The target is an HtaA domain-containing protein from Actinomycetes.

Target sequence: MTENSNPTILSWSVKESLLQYVRALGEISYASGLVELGDELVWPLASDHHDADGVRIAEFSGAIHLRAHDGLLDIVIADPEVRVNETQGQLSVRTALDAPERVVIATLDGIESSASVLRAEVQVTAAGSAVFGANYPSGTRLSPLTIGSDRN

Starting minibinder sequence: HRKTKSFIVEAGEVLPPEVERDLKRAIELLAAHAGMTPDQYMDMMYRKAEEYPLHIVDVLDENGEEVGAFAIIIAKDGKIYYRVVLFLPEN

The two are predicted to dock like this:
């Protein structure tokens, strides 16, 4: 029962319609190892462990900066962290480069797990709505996420 | 990246028929998902733009699939603009 594994990554595009809007009308920049691969954003793993209660805590590095309309839209999403069990979870981010505080911007549901991949639906929280400038009310669906390893 | 078309129009501008049709469709979809008439929806968006002069929302079709984005903008000159981005089908 051995399995070759590649490094764990997060695949999460934040919110695809927002990215499409900013690509058309503004500027997007990536930092801290975040890369765009095809239509997805790939966030490298920083840490991945379980706490004493069995909750998986996976932290990723990377930053995306969305700017449009002379800075009226100005959003930073950095260093996503997923805290998740079999049925529910949270997604938190930093909202400025090098910010010490995290904001829980979304809850996770619809969780599907296999040996090497976790997939979840992502719904914005009230705090997350504020991060997006209240463009997206609480409960709005963000891009789904997957945590897993590339296979050869 | 998906191909898109986009346009910006000033509120009250006389529009080419294709642009008018696309704008009305986007507003109708937005209003339907909000449980409002188009006029009610636009009144709400105008009030939001007075608080912060840019507001961007998803345009979803009848099946809940993202088909674009809509924005209301109050520019520095005080004029109100609508900006629409529509996602084009991939073929």
């Amino acid at each position: 029962m051995t399995e070759n594994s590649n490094p764990t990554i997060l695949s999460w595009s934040v919110k695809e319609s927002l990215l499409q809007y900013v690509r058309a009308l503004g500027e997007i920049s990536y930092a801290s190892g975040l890369v765009e691969l095809g239509d997805e954003l790939v966030w490298p793993l920083a840490s991945d462990h379980h706490d004493a209660d069995g909750v998986r805590i996976a932290e990723f590095s990377g930053a995306i900066h969305l700017r449009a309309h002379d800075g009226l839209l100005d959003i930073v999403i950095a260093d996503p962290e997923v805290r998740v069990n079999e049925t529910q979870g949270q997604l938190s981010v930093r909202t400025a480069l090098d910010a010490p505080e995290r904001v829980v911007i979304a809850t996770l549901d619809g969780i599907e797990s296999s040996a090497s991949v976790l997939r979840a639906e992502v719904q914005v929280t009230a705090a997350g709505s504020a991060v997006f400038g209240a463009n997206y009310p609480s409960g709005t669906r963000l891009s789904p996420l997957t945590i897993g390893s590339d296979r050869n | 990246h998906r191909k898109t078309k986009s346009f910006i129009v000033e509120a009250g501008e006389v529009l080419p028929p294709e642009v008018e049709r696309d704008l009305k469709r986007a507003i109708e979809l937005l209003a339907a998902h909000a449980g409002m008439t188009p006029d009610q929806y636009m009144d709400m968006m105008y009030r939001k733009a007075e608080e912060y002069p840019l507001h961007i929302v998803d345009v979803l079709d009848e099946n809940g699939e993202e088909v674009g984005a809509f924005a209301i903008i109050i520019a520095k000159d005080g004029k109100i603009y609508y900006r629409v981005v529509l996602f084009l089908p991939e073929n």

All structures and binding effects described here are computed estimates, and experiments would be needed to confirm them.

Q: What happens when P53V puts a valine into a loop of the starting binder?

A: The mutant is expected to be a weaker binder. Neither version can be placed reliably on the target, so there are no contacts to explain the difference. The starting design remains the parent sequence, meaning the best design so far, on which the next mutant is built and against which it is judged.

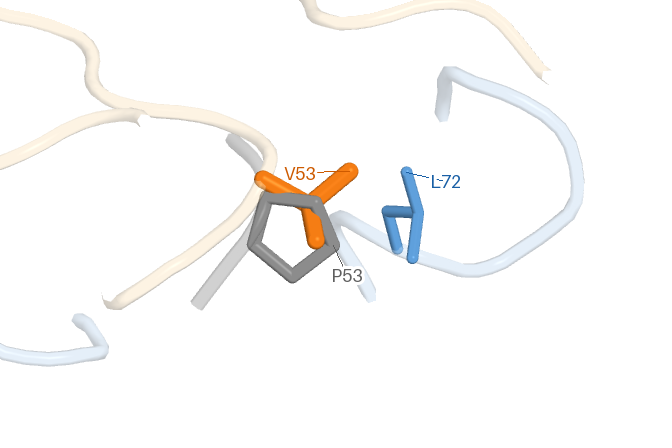
Binder substitution P53V near target L72, with the old side chain in gray, the new one in orange and the target in blue. The close-ups each come from a single predicted structure, whose polar contacts are dashed; only those that persist from model to model count as bonds in the text.

Q: How does A69V, which adds two methyl groups on the binder's third strand, affect the prediction?

A: A much stronger binder is expected. The parent sequence has no dependable binding position, whereas the mutant settles with V69 against target S17 and Y21. Valine probably fills a space beside this target helix that alanine is too short to occupy. A69V is carried forward.

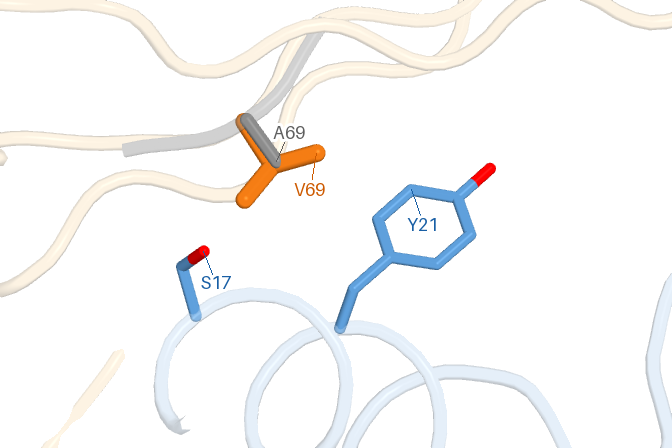
Binder substitution A69V with target S17 and Y21.

Q: Further along that strand, does it matter if I73L exchanges isoleucine for its isomer?

A: Yes, this mutant is expected to be a weaker binder. Binder I73 rests against target H69, while leucine only grazes H69 and L72. A hydrogen bond appears between binder R83 and target H69, but it seems not to make up for the looser fit caused by moving the side chain's branch point. I73 stays.

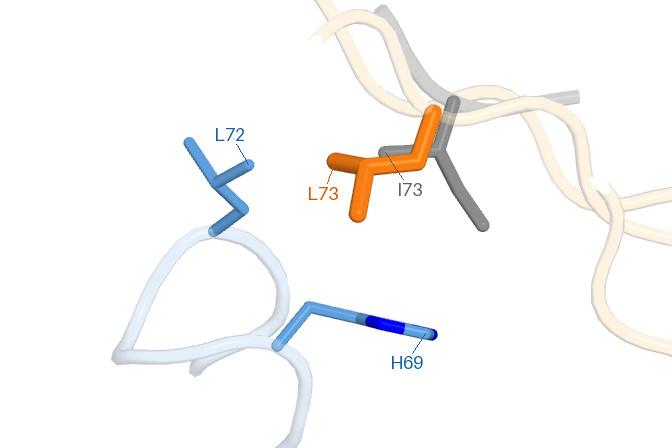
Binder substitution I73L beside target H69 and L72.

Q: What about an aromatic ring in place of the loop proline, P53F?

A: The expectation is a weaker binder. Phenylalanine lies against target L72 as proline does, but binder Y52 loses its hydrogen bond to the L72 backbone, and binder R83 loses its packing with target Y21. Proline restricts the backbone, so it may hold this loop in a shape that neither phenylalanine nor valine maintains. P53 is retained.

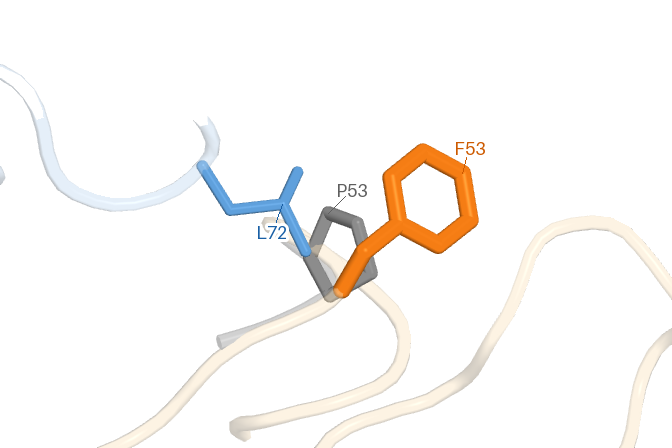
Binder substitution P53F next to target L72.

Q: On the binder's fourth strand, what follows from V85S?

A: This mutant is expected to be a much weaker binder. In the parent sequence, V85 nestles against Y21 and A24 of the target helix. With the smaller, polar serine, the binder no longer has a reliable placement at all, which suggests that this hydrophobic contact helps anchor the interface. Valine is kept.

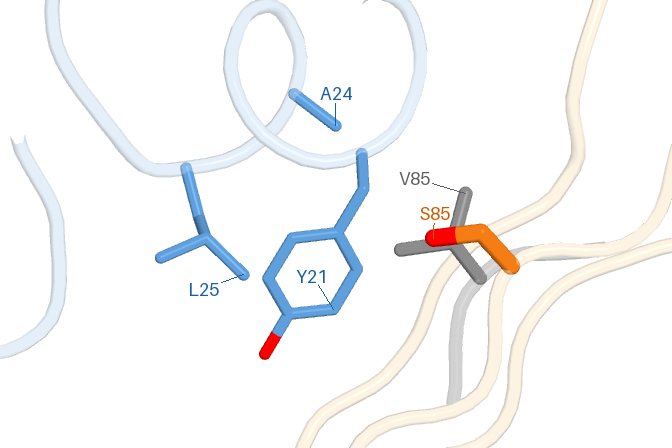
Binder substitution V85S with target Y21, A24 and L25.

Q: How does the binder fare when Y52R turns a loop tyrosine into arginine?

A: It is expected to be a stronger binder. Tyrosine touches target L72 and hydrogen bonds to its backbone. Arginine instead engages a target loop, forming hydrogen bonds to N135 and to the backbone of G133 and A134 while lying against A134. Its long reach and several hydrogen bond donors plausibly suit the exposed oxygens of such a loop. Y52R joins A69V in the parent sequence.

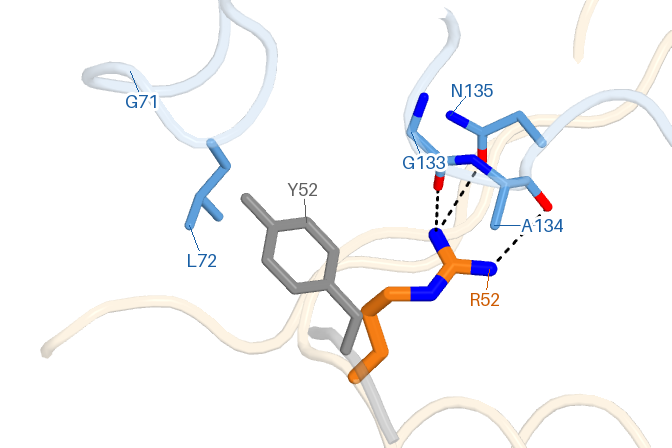
Binder substitution Y52R among target G71, L72, G133, A134 and N135.

Q: F87Y adds a single hydroxyl to a ring on the binder's fourth strand. What is the effect?

A: A weaker binder is expected. F87 covers both S17 and Q20 on the target helix, and tyrosine keeps only the Q20 contact. Although both target residues are polar, the hydroxyl gains no hydrogen bond to them, and it may push the ring away from S17. The substitution is dropped.

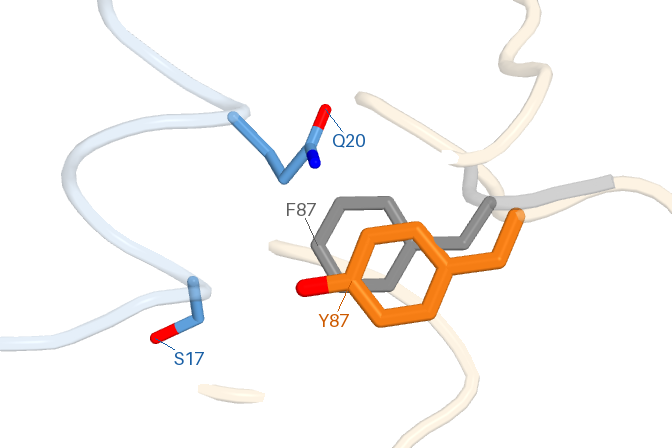
Binder substitution F87Y with target S17 and Q20.

Q: And if the same position takes a positive charge, as F87R?

A: The result is expected to be a much weaker binder. Arginine also holds on to target Q20 and lets go of S17. In addition, binder H1 loses its hydrogen bond to target E36 and its backbone hydrogen bond to target D39. Replacing the flat ring with a flexible, charged chain may therefore disturb how the wider interface sits. F87 remains.

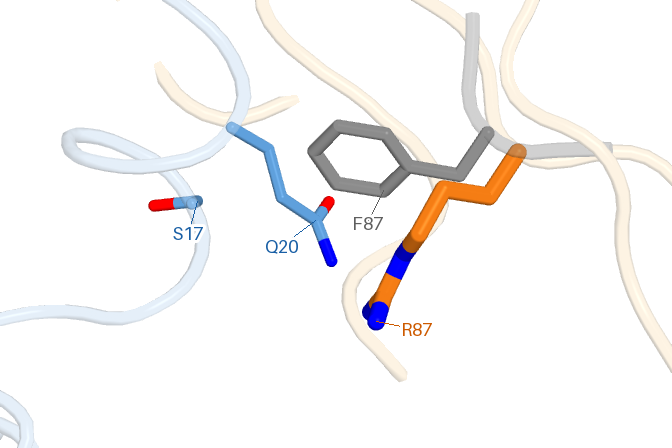
Binder substitution F87R beside target S17 and Q20.

Q: Does a small, neutral amide there, F87N, behave differently?

A: It too is expected to be a much weaker binder. Asparagine hardly reaches target Q20, binder V85 trades its contact with target A24 for Q20, and binder H1 again loses both hydrogen bonds. All three replacements are more polar than phenylalanine and all give up target S17, so a nonpolar ring appears to fit best. The parent sequence keeps it.

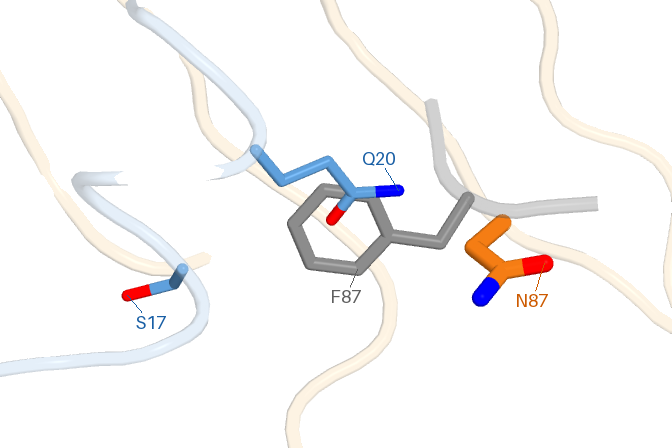
Binder substitution F87N near target S17 and Q20.

Q: Back on the third strand, what does one more carbon do in V69I?

A: The mutant is expected to be a much weaker binder. Isoleucine meets target S17 and Y21 just as valine does, and binder E66 even gains a hydrogen bond to S17, so the contacts do not explain the drop. One possibility is that the larger branched side chain fits awkwardly against the helix. V69 stays.

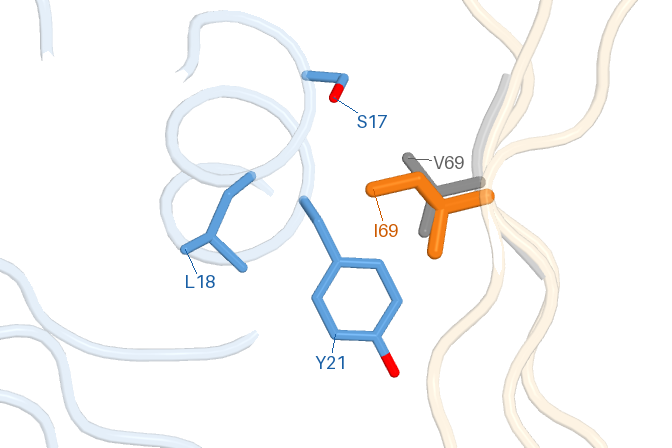
Binder substitution V69I with target S17, L18 and Y21.

Q: What comes of R83A, which swaps a fourth-strand arginine for alanine?

A: This one is expected to be a much stronger binder. Arginine contacts target Y21, L25 and H69, and alanine keeps only Y21. However, S6 and I8 on the binder's first strand now close against target L25. The long, charged arginine may have been holding the sheet away from a largely hydrophobic patch, so a residue that touches many partners can still be in the way. R83A enters the parent sequence.

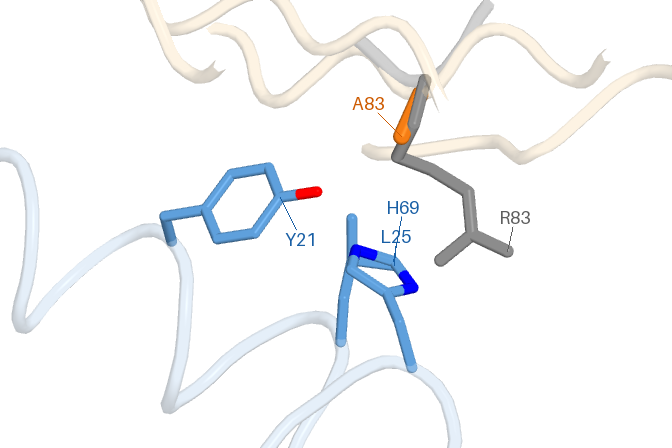
Binder substitution R83A with target Y21, L25 and H69.

Q: On the binder's second strand, how does L54F compare?

A: It is expected to be about as strong a binder as the parent sequence. Leucine sits against target H69, L72 and L73. Phenylalanine keeps these partners and adds target Y21, but binder I56 loses its contact with target L73. The gain and the loss may simply cancel, and L54 is retained.

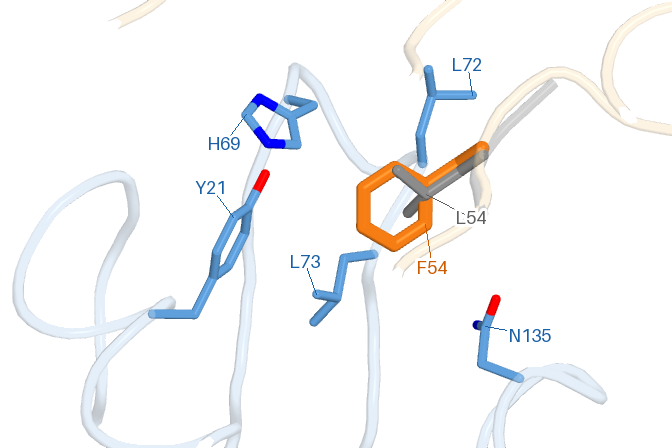
Binder substitution L54F among target Y21, H69, L72, L73 and N135.

Q: What if D58Y replaces an acidic residue on that strand with an aromatic one?

A: Here a weaker binder is expected. D58 forms a salt bridge with target K15 and a hydrogen bond with target S17. Tyrosine exchanges both for packing against target K15 and Y136. Elsewhere, binder E66 picks up a hydrogen bond to S17, while binder I56 loses touch with target Y21. A negative charge seems to serve better than a ring beside this lysine, and D58 is kept.

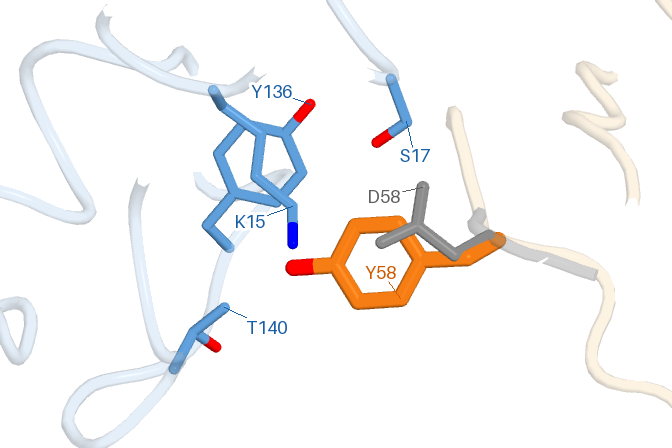
Binder substitution D58Y with target K15, S17, Y136 and T140.

Q: How does a lysine on the third strand, V69K, turn out?

A: The mutant is expected to be a weaker binder. Lysine preserves valine's contacts with target S17 and Y21, reaches L18, and hydrogen bonds to S17 and Y136. Binder E66 also gains a bond to S17, but loses its salt bridge with target K15. Meanwhile binder D58 loses its bond to S17, and binder A83 parts from Y21. A positive charge near K15 plausibly upsets this polar network, although lysine's flexibility may make it easier to accommodate than isoleucine. Valine remains.

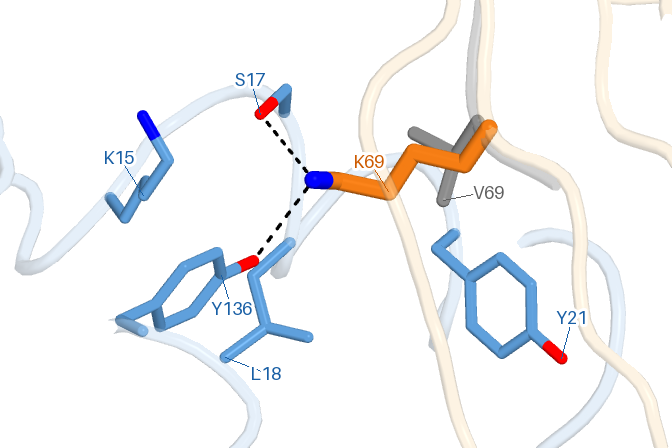
Binder substitution V69K among target K15, S17, L18, Y21 and Y136.

Q: At the binder's N terminus, what does H1R do?

A: Expected binding strength is essentially unchanged. Histidine lies against target R23 and E36 and hydrogen bonds to E36. Arginine gives up these contacts, leaving only the existing hydrogen bond from the binder's backbone to target D39. The histidine side chain thus appears to contribute little, perhaps because chain ends tend to be mobile. H1R is not carried forward.

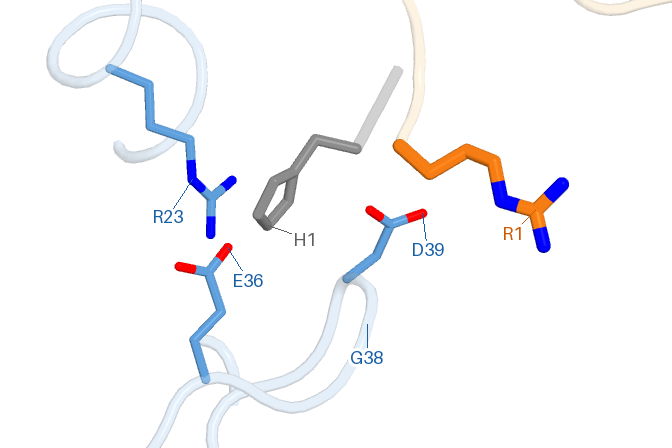
Binder substitution H1R with target R23, E36, G38 and D39.

Q: What is the outcome of I74H, on the binder's third strand?

A: The mutant is expected to be neither a stronger nor a weaker binder to any clear degree. Isoleucine and histidine both merely brush target L72. Neighboring side chains on a strand point in opposite directions, which may be why binder position 74 tolerates a change in chemistry while position 73 is sensitive even to shape. I74 stays.

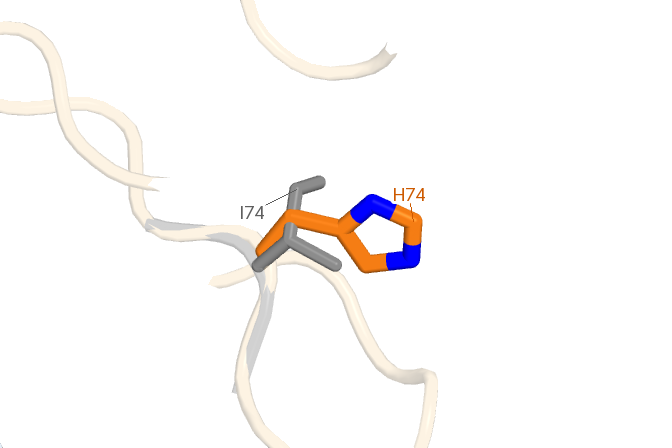
Binder substitution I74H, with no target residue close enough to be drawn.

Q: And how about K76H, in a binder loop?

A: A binder of similar strength is expected. K76 makes only glancing contact with target D70, and histidine has no lasting contact with the target. Despite their opposite charges, the lysine and aspartate form no steady salt bridge, so there is probably little to lose. The parent sequence is unchanged.

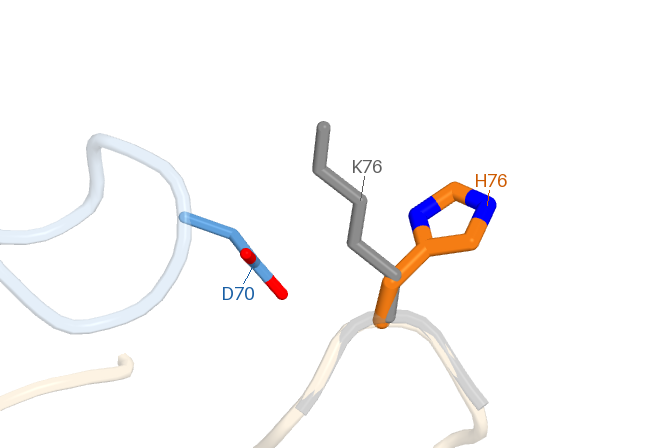
Binder substitution K76H near target D70.

The best design in the series combines Y52R, A69V and R83A. It is expected to be a much stronger binder than the starting sequence, and its interface is predicted with confidence.

Final sequence: HRKTKSFIVEAGEVLPPEVERDLKRAIELLAAHAGMTPDQYMDMMYRKAEERPLHIVDVLDENGEEVGVFAIIIAKDGKIYYAVVLFLPEN

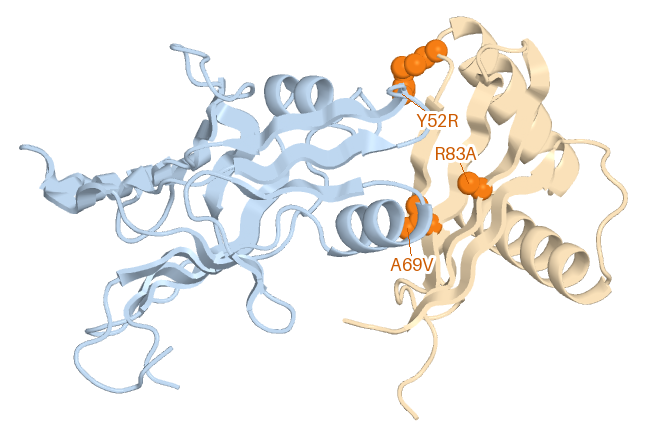
The whole final complex, with the target in pale blue, the binder in pale orange and the side chains that differ from the start as orange spheres.

The predictions favor a binder that lays a close-fitting, mostly nonpolar sheet against the target helix running from S17 to L25. On the binder, this means valines at 69 and 85, phenylalanine at 87 and a small alanine at 83, supported by I56 and A71 against target Y21 and by S6 and I8 against target L25. Next to this patch, binder P53, L54 and I73 cover target H69, L72 and L73. Proline is preferred at 53 and isoleucine at 73, while 54 accepts either leucine or phenylalanine.

Around that core, the favored polar residues have specific partners. Binder R52 hydrogen bonds to the target loop from G133 to N135, and the acidic binder residues D58 and E66 pair with target K15. The substitutions tried at binder positions 1, 74 and 76 make little predicted difference.

The models argue against a long, charged arginine at binder position 83, serine at 85, more polar replacements at 87, and trading the charge at 58 for a ring. Position 69 looks especially particular, since alanine, isoleucine and lysine are all expected to give weaker binders than valine.